Our target is a bacterial mobilisation domain-containing protein from Pseudovibrio: MKIDKTNFKFGRGKNERTAAFNLYMPLSVIADIKKRANKLNWKYGHYVAYVYENVAHPDPTKLTAIDELKKINHDQARLGNLLNAGLADTAVRANHEEMEQLLRAIRDTQTQIKAKVMAL

And here is our starting minibinder, 94 residues in three helices: MSLKEMVEEQSDKIDRALELSESGDILKNSDEIIKLLSEVKDSHKEVKDKIEAKDSDDEIFKELLKLLDIAVKNMDKYISFMKKMFKEMAKQNQ

In silico complex, binder last:
Amino acid sequence: MKIDKTNFKFGRGKNERTAAFNLYMPLSVIADIKKRANKLNWKYGHYVAYVYENVAHPDPTKLTAIDELKKINHDQARLGNLLNAGLADTAVRANHEEMEQLLRAIRDTQTQIKAKVMAL
Amino acid sequence: MSLKEMVEEQSDKIDRALELSESGDILKNSDEIIKLLSEVKDSHKEVKDKIEAKDSDDEIFKELLKLLDIAVKNMDKYISFMKKMFKEMAKQNQ
Repeated sequence: MKIDKTNFKFGRGKNERTAAFNLYMPLSVIADIKKRANKLNWKYGHYVAYVYENVAHPDPTKLTAIDELKKINHDQARLGNLLNAGLADTAVRANHEEMEQLLRAIRDTQTQIKAKVMAL
Repeated sequence: MSLKEMVEEQSDKIDRALELSESGDILKNSDEIIKLLSEVKDSHKEVKDKIEAKDSDDEIFKELLKLLDIAVKNMDKYISFMKKMFKEMAKQNQ
């Protein structure tokens, strides 16, 4: 079966209008587009239109989710750095458990205070 | 407010602080825990002032004053440590 290169036509078909559209792009991207189009013996606009028609397009919802994940990752790194700066060794890491024990000791002392005040 | 009413409120606030501490989100809850313990500390000092105003050598008042001093000292230690952690996190936001 002969592959018919005319099945892909500039502008989505032989009757579709075309127009110039100027883009500013990184030079490395321009060079890669030209390289790939030249290997296919396609015009540059033809190549770009083909790729546009045949790839998944950026999803604004996915891009927003990526930004949220970057924020979450940054917040977790910041917390980790704080814990390392303030809790750098085994004795410092045990301070979290000591904090909870201290809060429970505060509660135990309050129970004794309340019992004595209620007995007045 | 009576001494009995004051110590009931102190107990409720300490129980709430324990509940917030055990929730696992210390960043979200740190300001509220500090507020609760600071309020209890201030209330303990008021109780201490009321007991000292009685000017009594009764042993129960001496024991109560010791317990109040221990409680205030421990709350100060807890609050100071929480503020240090919160201050270090604020530095990393700059």

The site is a helical stretch of the target, where hydrophobic M99, L102, L103, I106, I113 and V117 run alongside polar R107, Q110 and K114. The binder covers it mainly with its first and third helices. Every complex we discuss is a computed model, and every binding outcome a prediction drawn from it rather than a measurement. Each design mutates the best binder so far, which I call the parent sequence.

We begin with S11D and L27Q. In the binder's first helix, S11 hydrogen-bonds to target Q110; L27, in its second, has no lasting contact. Next to the parent sequence, this variant is predicted to bind about equally well. D11 keeps the hydrogen bond and adds salt bridges to target R107 and K114, which may only repay the cost of shedding water. Neither mutation is kept.

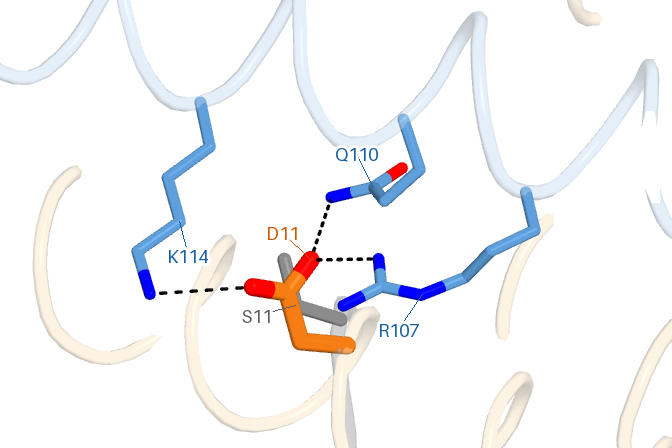
S11D is shown with target R107, Q110 and K114, the old side chain in gray, the new in orange and target residues in blue. Each close-up shows one of several predicted models, with close polar atoms joined by dashes; the text follows the consensus of the predictions, so the two can differ.

Now take E8M with A71S. Binder E8 forms a salt bridge with target K114 and rests against M118, while A71, in the third helix, grazes target T109 and I113. Once both are in the sequence, predicted affinity is higher, and this becomes the parent sequence. M8 gives up the salt bridge but stays against M118, and S71 remains marginal. A nonpolar neighbor may suit that target methionine, though we cannot separate the two mutations.

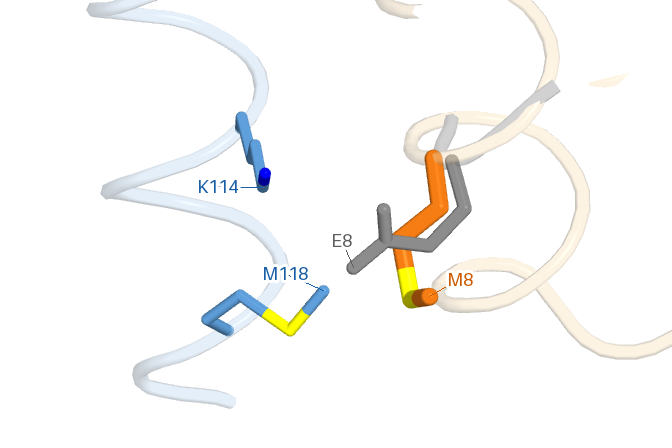
E8M is shown with target K114 and M118.

Next is V7A. Binder V7 touches target I113, K114 and V117, and its backbone hydrogen-bonds to Q110. Modelled affinity following the mutation is roughly maintained, and V7 stays. The binder shifts, but alanine retains all those partners except I113, so a smaller side chain seems sufficient.

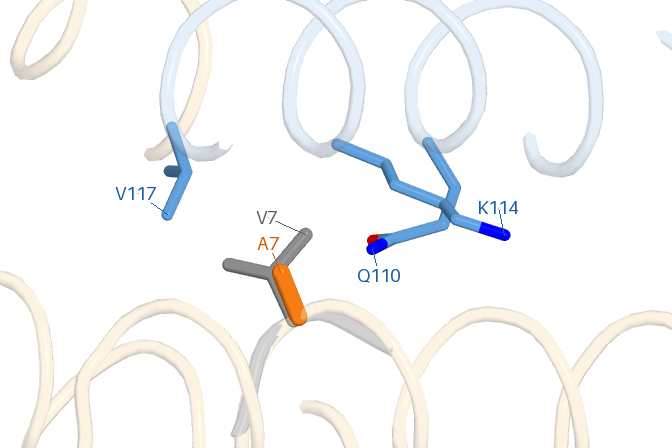
V7A is shown with target Q110, K114 and V117.

F81V changes a ring in the binder's third helix that lies against target E98, M99 and L102. Next to the parent sequence, the variant is predicted to bind better, so we carry it forward. V81 meets target N95, E98 and M99, and binder M85 gains target N95 and H96. The smaller residue may let this end of the helix settle differently.

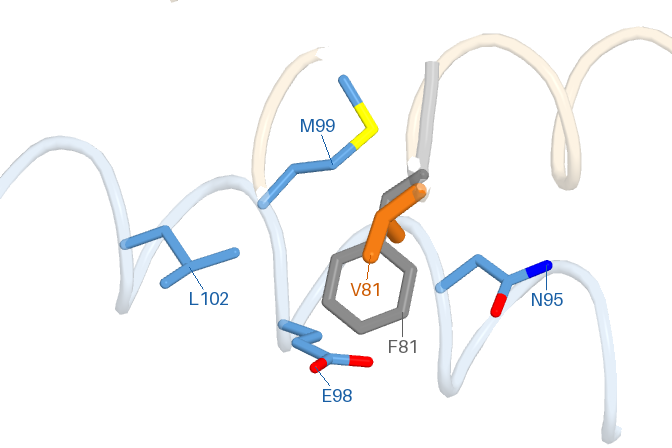
F81V is shown with target N95, E98, M99 and L102.

Then comes F61Y with the reversal V81F. Binder F61 touches target L120, and V81 has the contacts just described. With these in place, expected affinity is lower, and both are dropped. Y61 still meets L120, while F81 lies against target N84, L87 and M99 in a shifted pose. Undoing the valine arrangement may contribute, but so may the new hydroxyl.

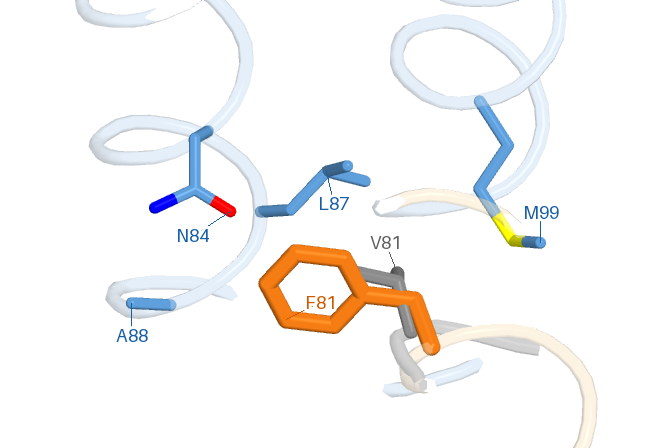
V81F is shown with target N84, L87, A88 and M99.

Staying in the third helix, consider L67A and M85L. Binder L67 contacts target T109, Q112, I113 and K116; M85 contacts target V92, N95, H96 and M99. Computed affinity decreases relative to the parent sequence, which we keep. The binder moves, A67 retains only I113, and L85 just brushes V92. Lost packing at either position could be responsible.

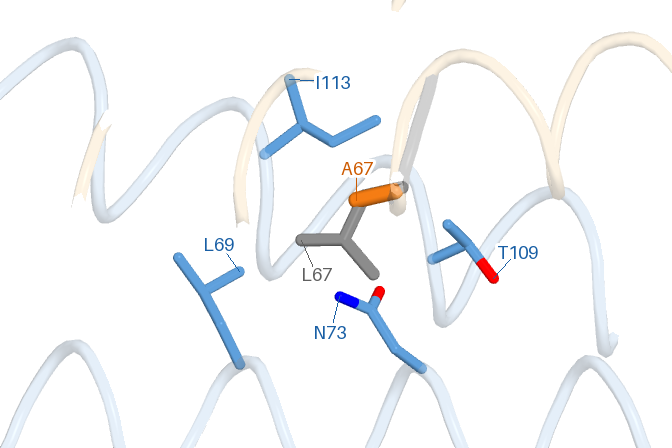
L67A is shown with target L69, N73, T109 and I113.

What about I60M with S71N? Binder I60, early in the third helix, leans on target K116 and L120, and S71 hardly reaches target T109 and I113. This variant is predicted to bind about as well as the parent sequence, and is set aside. M60 keeps the same partners, while N71 hydrogen-bonds to target Q110 and the backbone of I106. Burying a polar group may cost what those bonds earn.

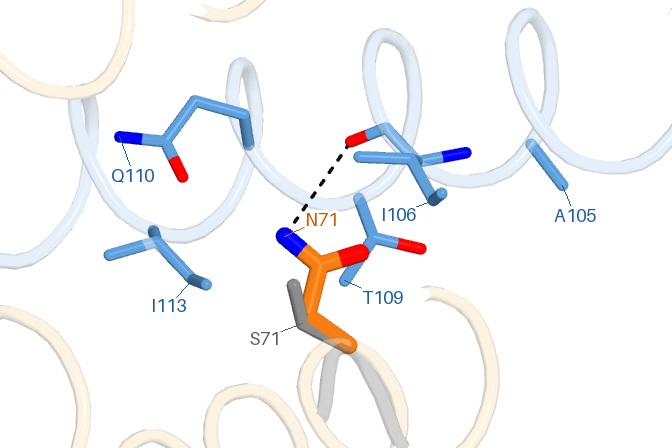
S71N is shown with target A105, I106, T109, Q110 and I113.

Another design pairs K28Q with I60P. K28, in the binder's second helix, has no regular partner, whereas I60 has target K116 and L120. Once these are in, predicted affinity is essentially unchanged, so the parent sequence stands. Q28 reaches target Q76 and L79, and P60 loses contact. Perhaps gain and loss cancel, or position 60 matters little in this pose.

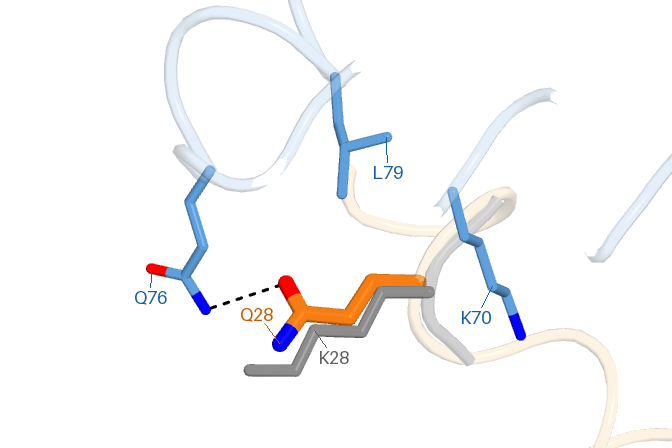
K28Q is shown with target K70, Q76 and L79.

Back in the first helix, we have K4Y and I14N. Binder K4 touches target M118, and I14 sits among target I106, R107 and Q110. Predicted affinity following these mutations decreases sharply, and we discard them. The model cannot place the binder reliably, so there are no new contacts to read. Putting a polar amide where isoleucine packed is a plausible cause, although K4Y may share the blame.

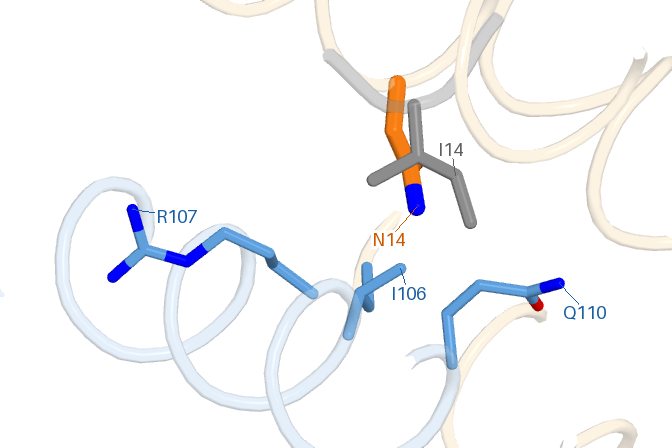
I14N is laid onto the earlier pose, beside target I106, R107 and Q110.

Now L67A and V81F come together. Binder L67 lies against target T109, Q112, I113 and K116, and V81 against target N95, E98 and M99. Next to the parent sequence, this variant is predicted to bind better, and it takes over. The pose shifts: A67 keeps I113 and its backbone hydrogen-bonds to target N73 and Q76, while F81 nestles among target G86, L87, A94, M99 and L102. A small residue at 67 may let the binder approach this other target helix. Notice that each mutation appeared earlier in a losing pair, so context seems to matter.

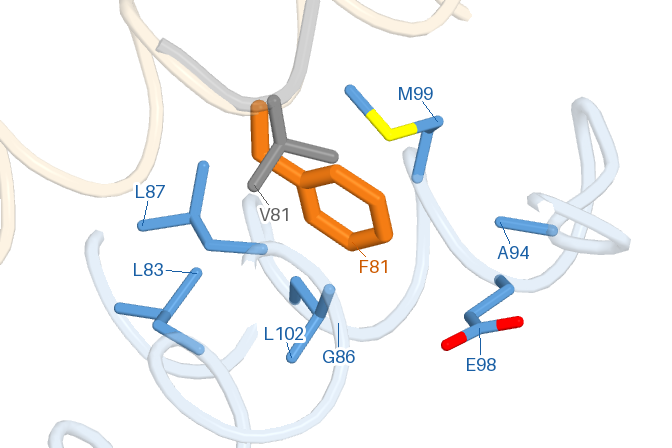
V81F is shown with target L83, G86, L87, A94, E98, M99 and L102.

From there we try I60D and M82F. Binder I60 now rests on target K62 and I66, and M82 on target M99. With both in the sequence, computed affinity is far lower, and neither survives. F82 still touches M99, but the binder moves and D60 only skims target K116. Losing the hydrophobic contact with I66 is one possible reason.

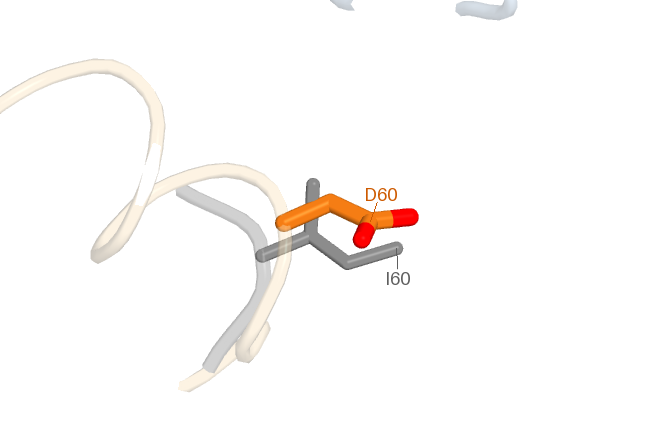
I60D is shown with no target residue near enough to draw.

The next design combines I60D with F61Y, replacing the residues that touch target K62 and I66, and target L120, respectively. Expected affinity decreases steeply against the parent sequence, which remains. In the shifted complex Y61 keeps L120, and D60 forms a salt bridge with target K116, apparently a poor substitute for the lost packing.

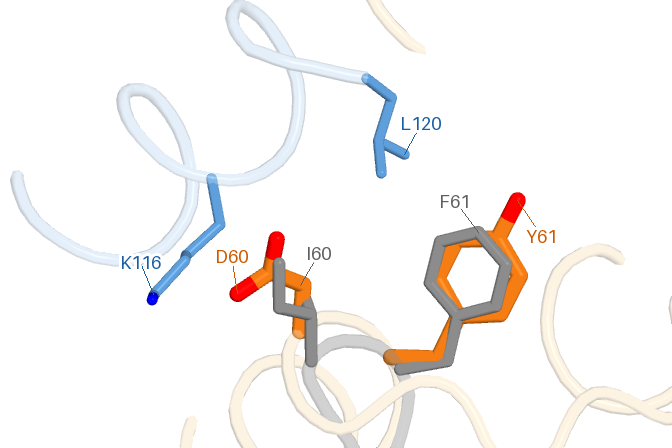
I60D and F61Y are shown with target K116 and L120.

Turn to L3V and G24D. L3, near the binder's amino terminus, grazes target V117, and G24, in a loop, grazes target H96. The variant is predicted to bind about as well as the parent sequence, and is not adopted. V3 stays marginal and D24 finds no stable partner, as we might expect at the rim of an interface.

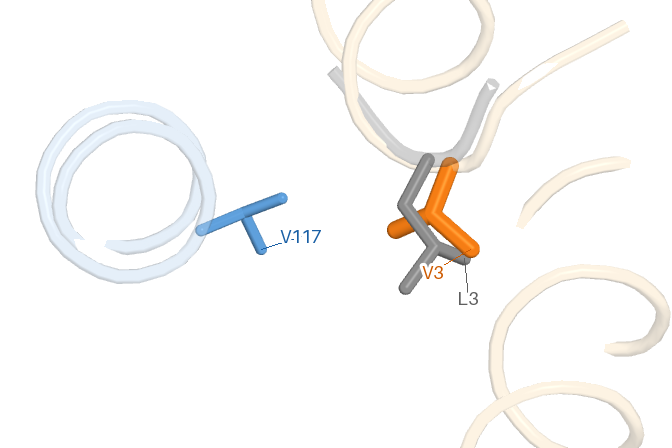
L3V is shown with target V117.

Here is I60D alone, replacing the isoleucine against target K62 and I66. Once it is in, modelled affinity is far lower, so isoleucine stays. D60 scarcely reaches target K116, the pose changes, and binder D58 loses its salt bridge to target K62. This mutation is therefore enough to cause a large loss, probably because a short, charged side chain cannot cover I66. Methionine and proline were tolerated, but in paired mutations of an earlier parent sequence, where this position faced other residues.

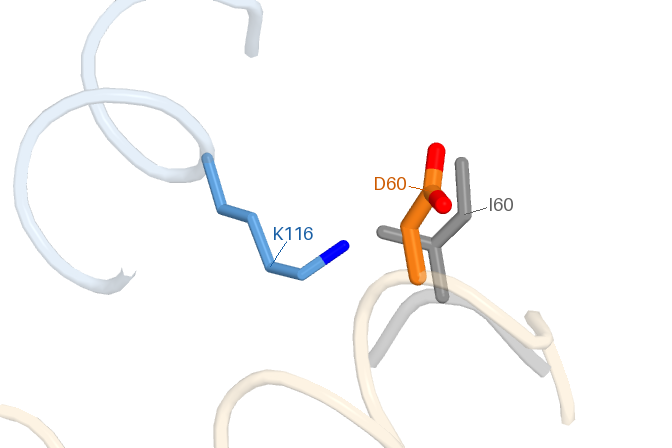
I60D is shown with target K116.

Consider D15E with M75I. Binder D15 only just reaches target R107, and M75 only just reaches target I106. Predicted affinity decreases with the parent sequence as reference, and we drop the pair. Yet E15 gains a salt bridge to R107, and I75 settles against I106. Binder K84 does lose target V92, but the contacts do not clearly explain the result.

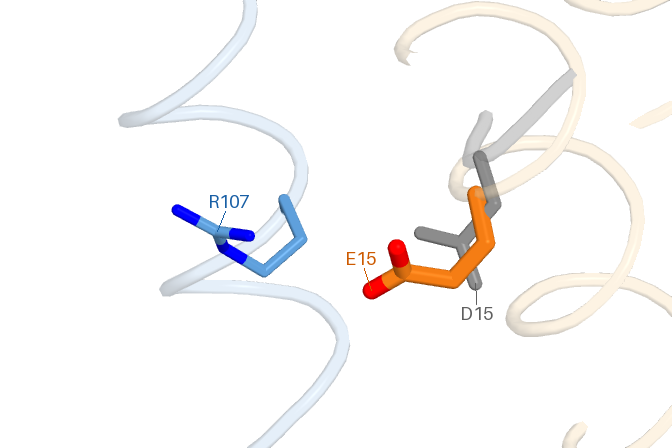
D15E is shown with target R107.

E63I alters a third-helix residue that lies against target L69 and K70 and hydrogen-bonds to N73 through both side chain and backbone. Next to the parent sequence, it is expected to bind about equally well, so E63 stays. Isoleucine adds target I66 but gives up the side-chain hydrogen bond, plausibly an even trade.

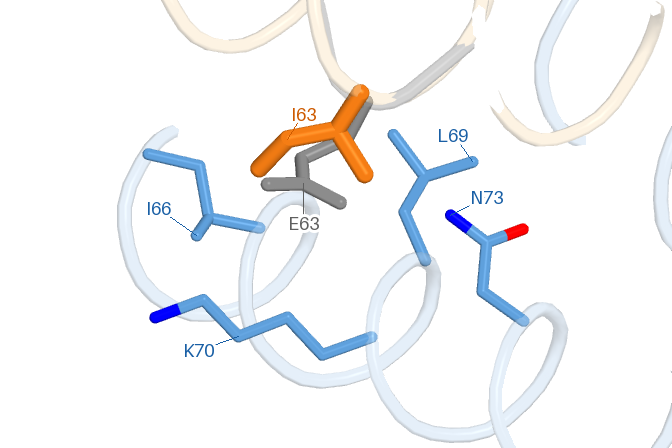
E63I is shown with target I66, L69, K70 and N73.

Now take V7I and K77E. Binder V7 meets target Q110, K114 and V117; K77, in the third helix, touches target L83, N84 and L87 and hydrogen-bonds to N84. With both in place, computed affinity is about the same, and the parent sequence holds. I7 keeps valine's partners, and E77 keeps L83, L87 and the hydrogen bond, suggesting that reach matters more than charge at 77.

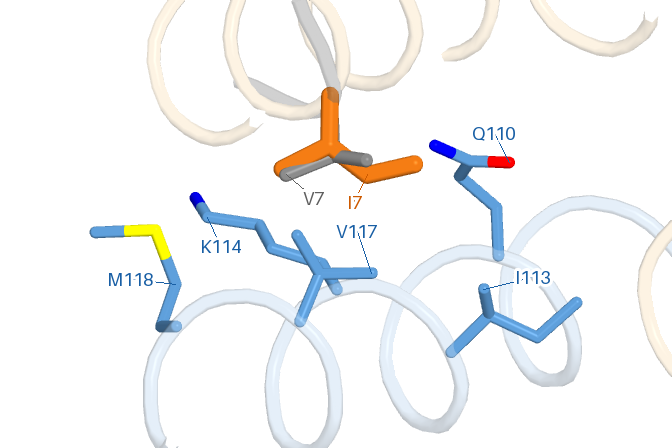
V7I is shown with target Q110, I113, K114, V117 and M118.

The best design overall, predicted to bind far better than the start, carries E8M, L67A and A71S, with F81 restored: MSLKEMVMEQSDKIDRALELSESGDILKNSDEIIKLLSEVKDSHKEVKDKIEAKDSDDEIFKELLKALDISVKNMDKYISFMKKMFKEMAKQNQ

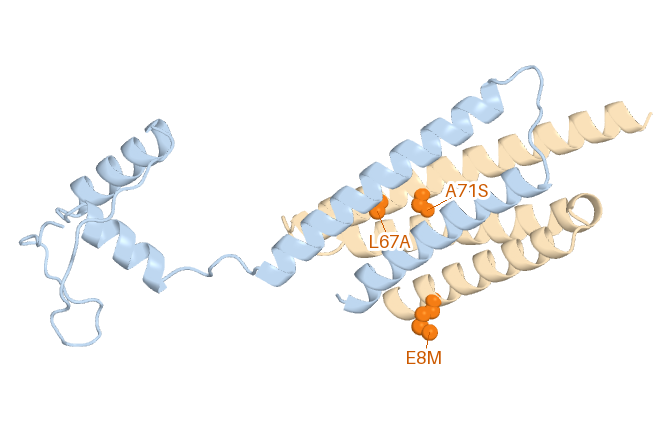
The final complex is shown with the target pale blue, the binder pale orange and side chains that differ from the start as orange spheres.

So what does this target want? The predictions favor a binder that covers the original hydrophobic stripe while its third helix also lies along the target from K62 to L87. Binder I14, L18 and Y78 pack along the target between M99 and Q110, with Q10, S11 and H44 hydrogen-bonding to target Q110. Binder F81 and M85 supply nonpolar bulk around target A94 and M99. The favored combination has a small residue at binder position 67, an aromatic ring at 81 and a hydrophobic residue at 60 against target I66; with leucine at 67, valine does better at 81. Binder M8 and S71 are favored as a pair, while positions 7, 63 and 77 accept some variety.

Above all, the predictions argue against aspartate at binder position 60 in this pose, and against K4Y together with I14N. They also give us little reason to add salt bridges or hydrogen bonds for their own sake, since several designs gain them with no gain in predicted affinity.